# Shaping a minibinder against a DUF4177 domain-containing protein

The target is a DUF4177 domain-containing protein from Rhodobacterales, and the sequence used here may represent a single domain of it.

Target sequence: MNNTPVTGHLIPMKQLLFSILVTGLSATAAQAACYADYKAKQDDPLRLHYGVAEISGDCTVRSAERQLQGRLASQGWTLLNVLSVFDDAGLDERKDSAGDNYLRY

The binder is an 88-residue miniprotein with this starting sequence: DDDDVAGVQIYLALDNDPQNLQIMYDMLLQLYEEEEKDEENRMEELRSLKVAIKQLMKLVKKVKGAGKLMRKLKRLAKKLKRLMKKKQ

Predicted starting complex, target first:
């Protein structure tokens, strides 16, 4: 009675895979935050401020001007101009100058 | 100061830092340059700018080492005075 099937390699070798079920690993593309510094005014009485604001979408002066014009106008401010756009690294150097208008609008 | 009776109020975010005073000067210069180019400016806007320049001069006077900024402000005040005379 010949019951030695071992030499035939008839059992498929399954590698024991440590299935790390990291189904929570969604590769979300982190978008760099965009900020702008700007100058604004109100009339009657004349008020002036320098501020820093977060910008969505395209990180350009033109995009920042469009976004801030509307956002400031809703609070009674007229945008004079955007000075620059920058990422998180530019925040600390501008924080004191913006004062109460740091990330306010 | 009689000019303050007109109800003009200037908000300056930080008044003891030379960088912030320079930023305020740049805004006032920009407003002056816009008025100089505008054919339809109103005298009330020019008077408001005059009061704003005076208020910034008061702040700059308190800051050590800001003599250059004070000279710039005095020149801007003279330019505005001439513009106001022209528009009367």

The site on the target combines strand residues, including K39, R47 through Y50, L80 and N81, with a loop carrying P45 and L46. Nearby lie a helix bearing D96 and S97 and a further loop containing G99 through N101.

All structures here are computed, and the effects on binding are estimates that no experiment has tested. Each variant is compared with the parent sequence, the best design up to that point, and a substitution is carried forward only if the variant ranks better.

## 1. A13Q

Binder A13 lies in the loop before helix 1, where it grazes target S97 and A98. With glutamine here, the variant ranks about the same as the parent sequence. The longer side chain only brushes target D96 and G99, so its amide apparently finds no useful partner.

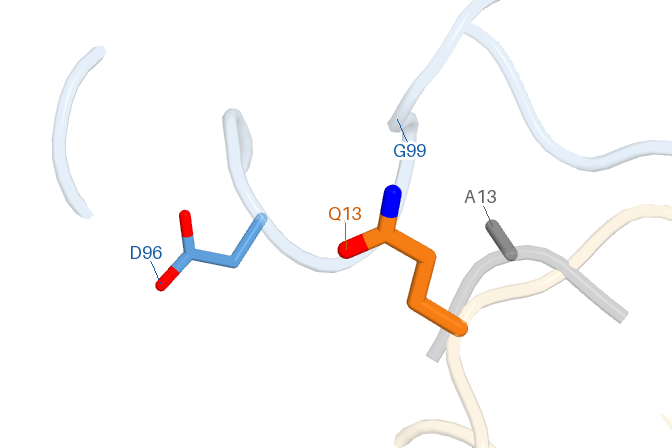
A13Q near target D96 and G99, with the parent overlaid on the variant's pose, the old side chain gray, the new one orange and target residues blue. Each close-up shows one of several predicted models, with close polar atoms joined by dashes; a bond that most other predictions lack is treated as absent in the text.

## 2. Y11D

In the same binder loop, Y11 rests against target R47 and hydrogen-bonds to target D100. Replacing it with aspartate leaves the ranking essentially unchanged, and tyrosine stays. D11 forms a salt bridge with R47, which may offset the loss of the ring and its hydrogen bond.

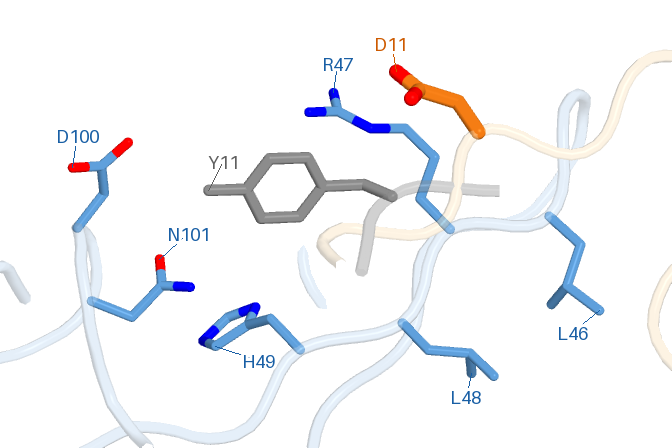
Y11D with target L46 through H49, D100 and N101.

## 3. G7I

G7I places a branched side chain on a binder loop residue that only skims target P45. The variant ranks far worse, and its position on the target becomes uncertain. So faint an original contact explains little, but the loop may need a backbone conformation that glycine permits and isoleucine resists.

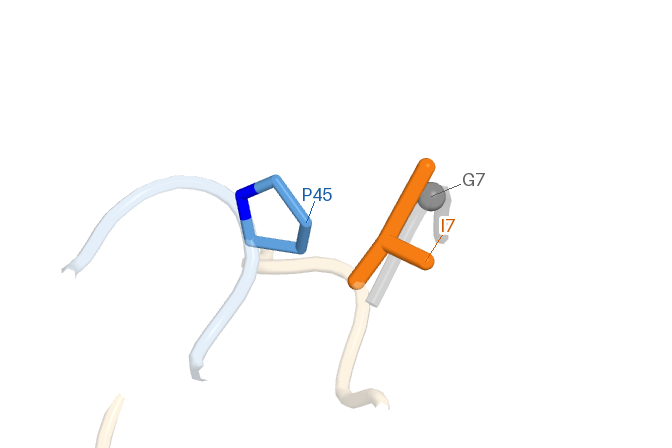
G7I beside target P45.

## 4. Q30E

Q30, in binder helix 1, hydrogen-bonds to target K39 and N81. Glutamate, similar in shape but negatively charged, ranks worse. E30 forms a salt bridge with K39, and binder Q9 gains a backbone hydrogen bond with target L46, but the bond to N81 disappears. An amide, which both donates and accepts hydrogen bonds, probably suits these neighbors better than a carboxylate.

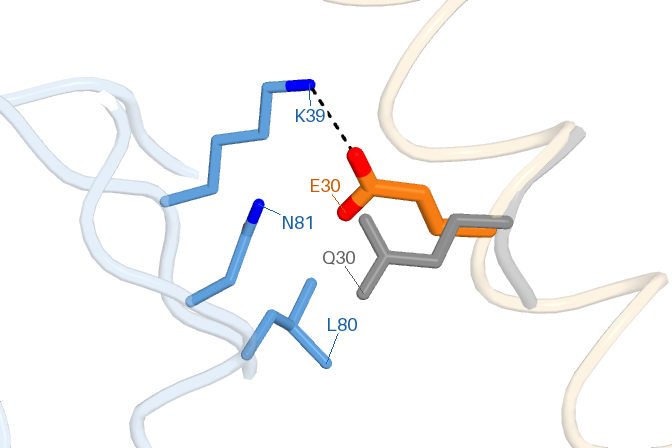
Q30E with target K39, L80 and N81.

## 5. Q30Y

The same binder glutamine, partner to target K39 and N81, now becomes tyrosine. This variant ranks far worse than the parent sequence. It cannot be placed reliably on the target, perhaps because a large, rigid ring cannot reproduce the amide's hydrogen-bond geometry.

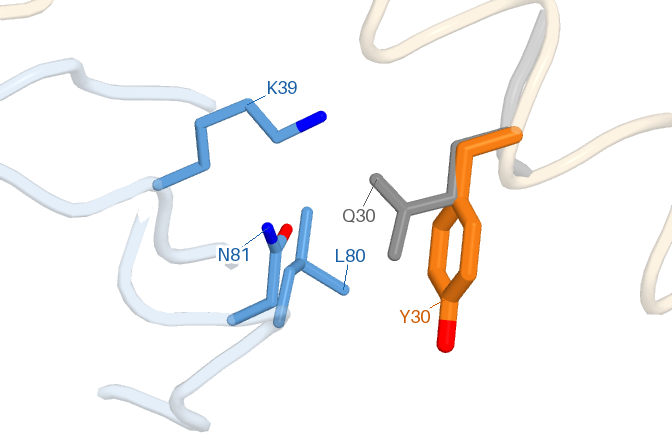
Q30Y overlaid on the parent's pose, with target K39, L80 and N81.

## 6. S48V

Binder S48 sits in helix 2 against target L46. Exchanging it for valine makes no appreciable difference to the ranking. V48 keeps that contact, and binder G7 and Q9 gain backbone hydrogen bonds with L46 without evident benefit. The position seems to accept a small side chain whether polar or nonpolar.

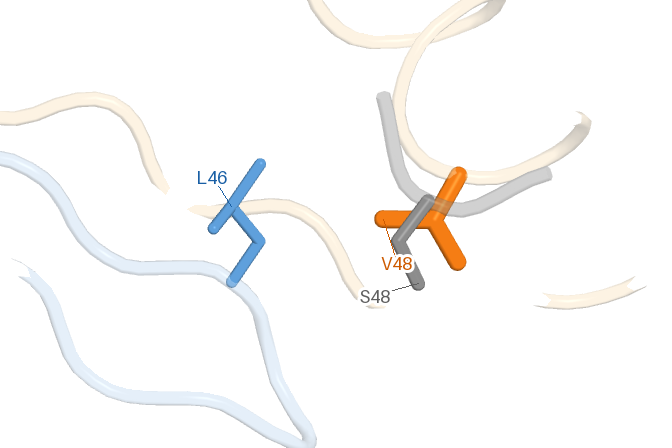
S48V beside target L46.

## 7. Y11L

Leucine takes the place of binder Y11, which lies against target R47 and bonds to target D100. The result ranks far worse, with no dependable arrangement of the complex. Since aspartate is tolerated, losing the ring is unlikely to be the whole cause. Tyrosine and aspartate can both interact favorably with arginine's charged group, whereas leucine offers it little.

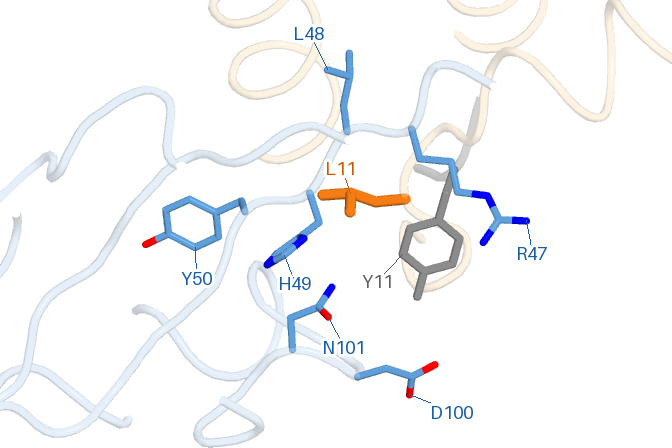
Y11L overlaid on the parent's pose, with target R47 through Y50, D100 and N101.

## 8. Q9M

Binder loop residue Q9 contacts target P45 and hydrogen-bonds to target R47. When methionine replaces it, the design ranks far worse and its binding mode is left unresolved. The side chains have similar reach, which suggests that the polar amide matters, either to the interface or to the shape of the loop.

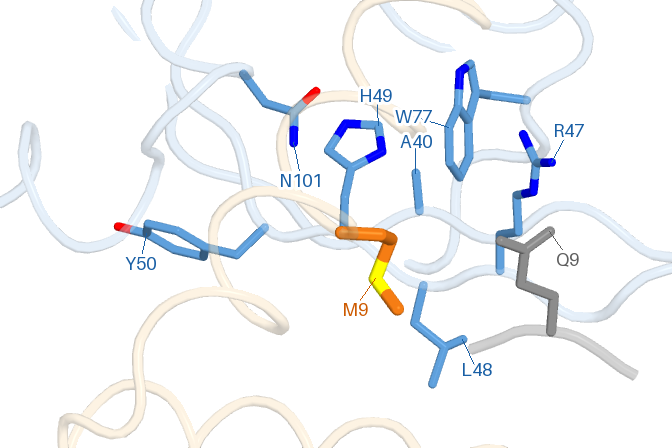
Q9M overlaid on the parent's pose, with target residues including R47 through Y50 and W77.

## 9. L31Q

L31Q puts an amide in binder helix 1, where leucine nestles against target L46 and L80. It ranks far worse, and no trustworthy complex emerges. A likely reason is that glutamine must shed water to sit between these leucines, whose side chains offer no hydrogen bonds in return.

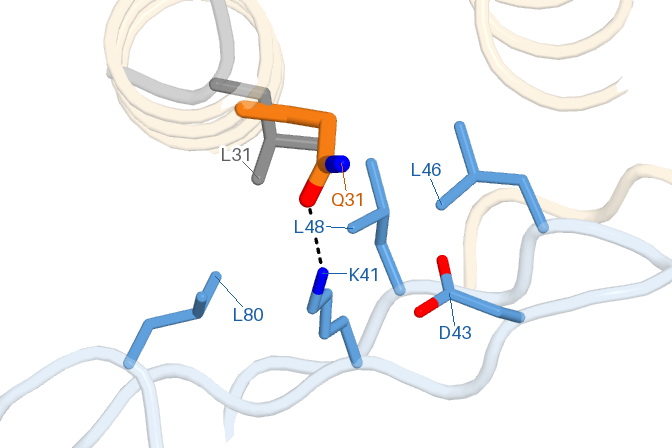
L31Q with target K41, D43, L46, L48 and L80.

## 10. N20D

N20 in binder helix 1 touches target S97 and hydrogen-bonds to it. The aspartate variant ranks about level with the parent sequence. D20 preserves both interactions, plausibly because either side chain can accept a hydrogen bond. Binder Q9 also gains backbone bonds with target L46 and L48, and binder A13 settles against S97, with no net advantage.

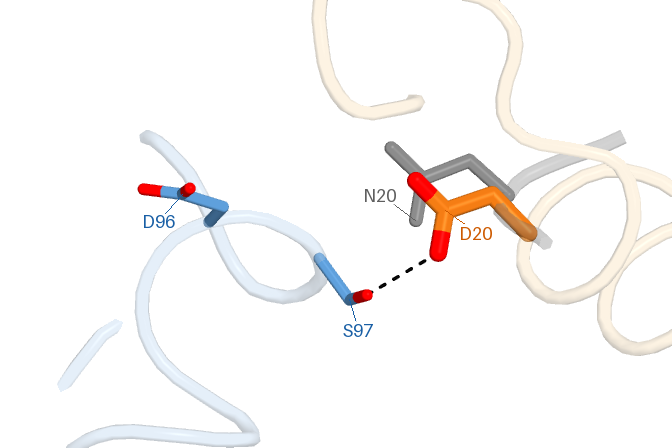
N20D beside target D96 and S97.

## 11. I10E

Binder I10 is a loop residue that leans on target L46. Changing it to glutamate makes the design rank worse. E10 has only a glancing contact with target R47, while binder Y11 now meets target L48 and W77. A carboxylate is probably a poor match for the nonpolar surface that isoleucine covered.

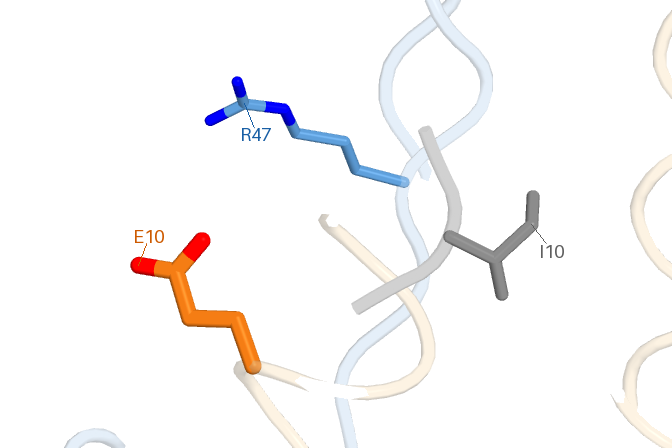
I10E near target R47, with the parent overlaid on the variant's pose.

## 12. I10V

Valine shortens binder I10, which contacts target L46, by a single carbon. This variant ranks better and becomes the parent sequence.

V10 itself makes no consistent target contact, but binder Y11 gains a backbone hydrogen bond with target L48, and binder M24 comes to rest against that same leucine. The benefit therefore appears indirect. Unlike glutamate, valine remains nonpolar and beta-branched, favoring an extended backbone, and its smaller size may let the loop lie closer to the target strand.

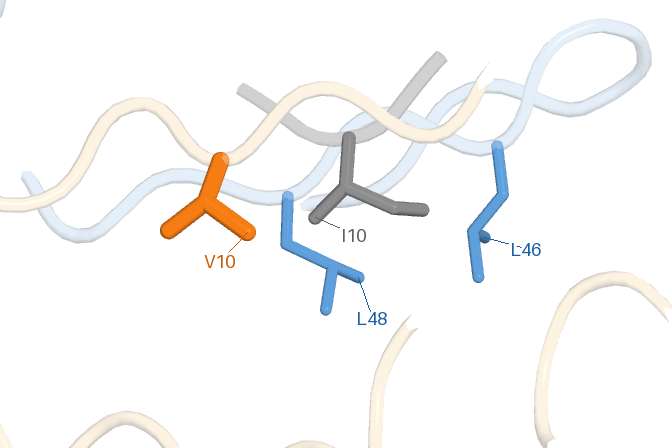
I10V with target L46 and L48.

## 13. Q9K

In the new parent sequence, binder Q9 only brushes target L46. Lysine at this position ranks worse. K9 makes marginal contacts with target P45 and L46, which do not explain the decline. As with methionine, loss of the neutral amide may be responsible.

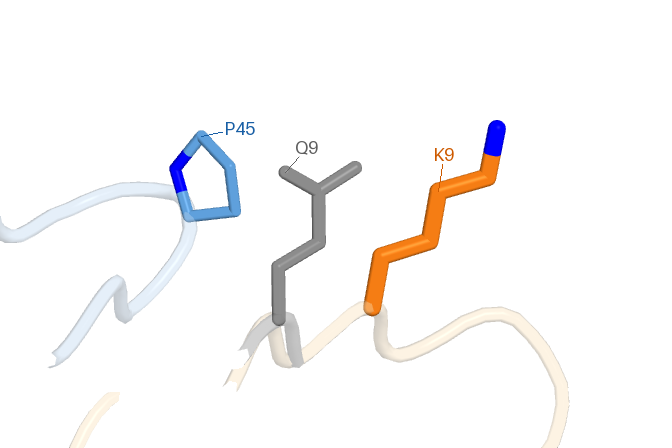
Q9K near target P45, with the parent overlaid on the variant's pose.

## 14. Y11D

Y11D is now made alongside V10. In this background, binder Y11 lies against target R47 and shares a backbone hydrogen bond with target L48. The variant ranks better, so D11 is carried forward.

Aspartate keeps the contact with R47 and adds a salt bridge, while its backbone pairs with target L46 in place of L48. Binder M27 loses contact with target L80. The same substitution was neutral alongside I10, so valine may position the loop to make better use of the charge pair. A result obtained in one background need not hold in another.

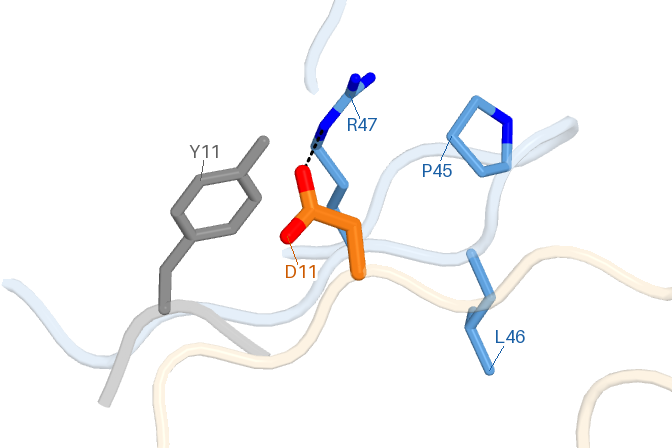
Y11D with target P45, L46 and R47, the parent overlaid on the variant's pose.

## 15. D26V

D26V removes a negative charge from binder helix 1, at a position just within reach of target K39. The design ranks far worse. V26 is equally peripheral, so local contacts do not account for the drop. Farther away, binder N20 loses its hydrogen bond to target S97, and binder E45 moves away from the like-charged target D43. Aspartate may contribute longer-range attraction to K39, or valine may be less suited to the helix.

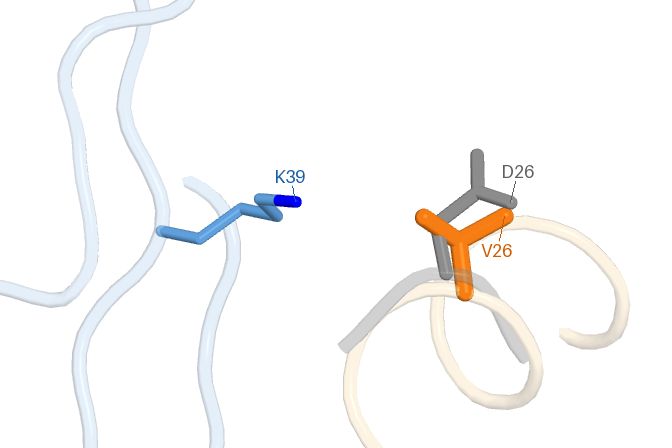
D26V near target K39.

## 16. D15N

Binder loop residue D15 has no persistent contact with the target. With asparagine, its neutral counterpart, the variant ranks far better, and N15 joins V10 and D11 in the parent sequence.

N15 hydrogen-bonds to the backbone of target D96 and S97. Binder D11 and A13 gain backbone bonds with target L48, and A13 also meets target H49. Binder N20 loses a hydrogen bond to S97, though it bonds to that residue's backbone in the resulting model, and binder E45 no longer lies near target D43. Asparagine probably helps by supplying a donor that aspartate lacks and by removing repulsion from D96, letting the loop settle along the target strand.

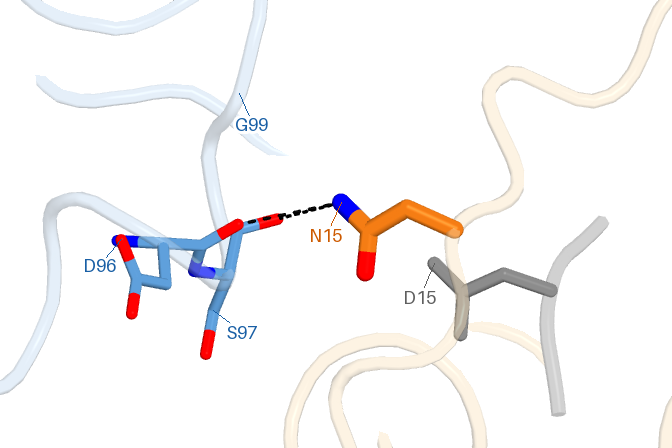
D15N with target D96, S97 and G99.

## 17. Q9L

Leucine replaces binder Q9, which now makes only light contact with target P45 and L46. The variant ranks far worse and has no reliable placement on the target. Those slight contacts cannot explain so large an effect. Taken with methionine and lysine, the result suggests that glutamine supports the loop's conformation and that nonpolar replacements are especially disruptive.

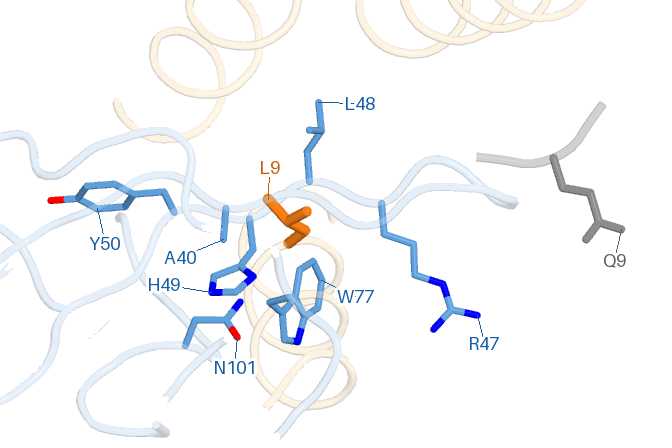
Q9L overlaid on the parent's pose, with target residues including R47 through Y50 and W77.

## 18. A52I

A52 in binder helix 2 just reaches target L46. Enlarging it to isoleucine gives a design that ranks far worse. I52 presses against target L46 and L48, and binder M24 gains contact with target H49. However, binder V10 loses the contact it has with L46 in this parent, and binder D11 loses its backbone bonds with L46 and L48. The added bulk seems to displace the loop, costing more than the new packing provides.

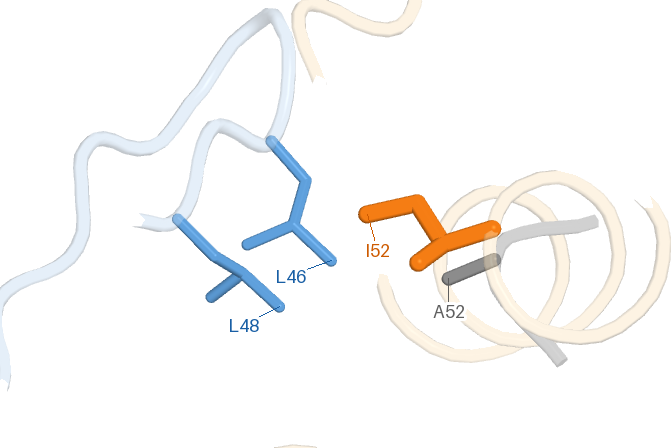
A52I with target L46 and L48.

## 19. A13S

A13S adds a hydroxyl to the binder alanine that now pairs with the backbone of target L48 and rests on target H49. The ranking hardly moves, and alanine is retained. S13 preserves both interactions and adds a hydrogen bond to target N101, which may only repay the cost of removing the hydroxyl from water.

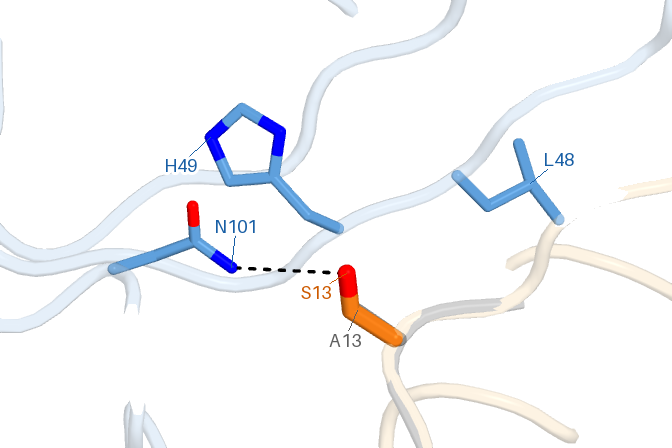
A13S with target L48, H49 and N101.

## What the target wants from a binder

The best design overall is variant 16, which carries I10V, Y11D and D15N. It ranks far better than the starting design, and its interface is predicted with confidence.

Final sequence: DDDDVAGVQVDLALNNDPQNLQIMYDMLLQLYEEEEKDEENRMEELRSLKVAIKQLMKLVKKVKGAGKLMRKLKRLAKKLKRLMKKKQ

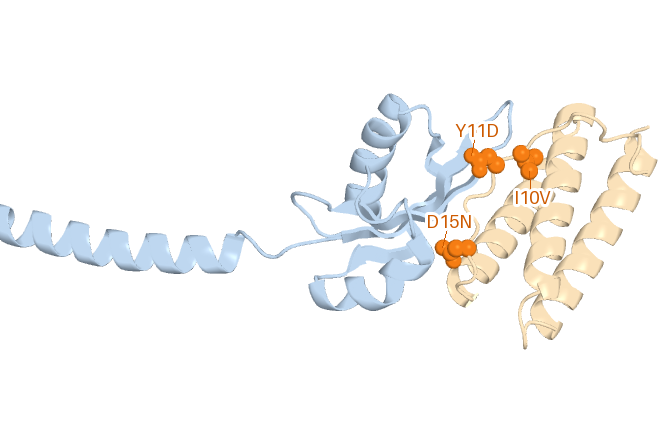
The final complex, with the target pale blue, the binder pale orange and the side chains changed by I10V, Y11D and D15N as orange spheres.

The predictions favor a binder loop that pairs with the backbone of target L46 and L48 through binder positions 11 and 13. In this loop, they prefer a compact, nonpolar valine at 10, an aspartate at 11 facing target R47, and a neutral amide at 15 to bond with the backbone of target D96 and S97. Alanine or serine serves at 13.

Helix 1 supplies a modeled hydrophobic face, with binder I23, M24, M27, L28 and L31 covering a patch around target L46, L48, Y50 and L80. Of these, only position 31 was varied, and it favors leucine over glutamine. Polar contacts flank this face: binder D17, Q19 and N20 meet target S97, and binder Q30 offers an amide to target K39.

The predictions argue against replacing binder G7, Q9 or D26, however slight their contacts look. They also disfavor glutamate at 10, leucine at 11, an acid or aromatic ring at 30, and extra bulk at 52. Above all, they favor side chains that let the binder's loop stay paired with the target strand.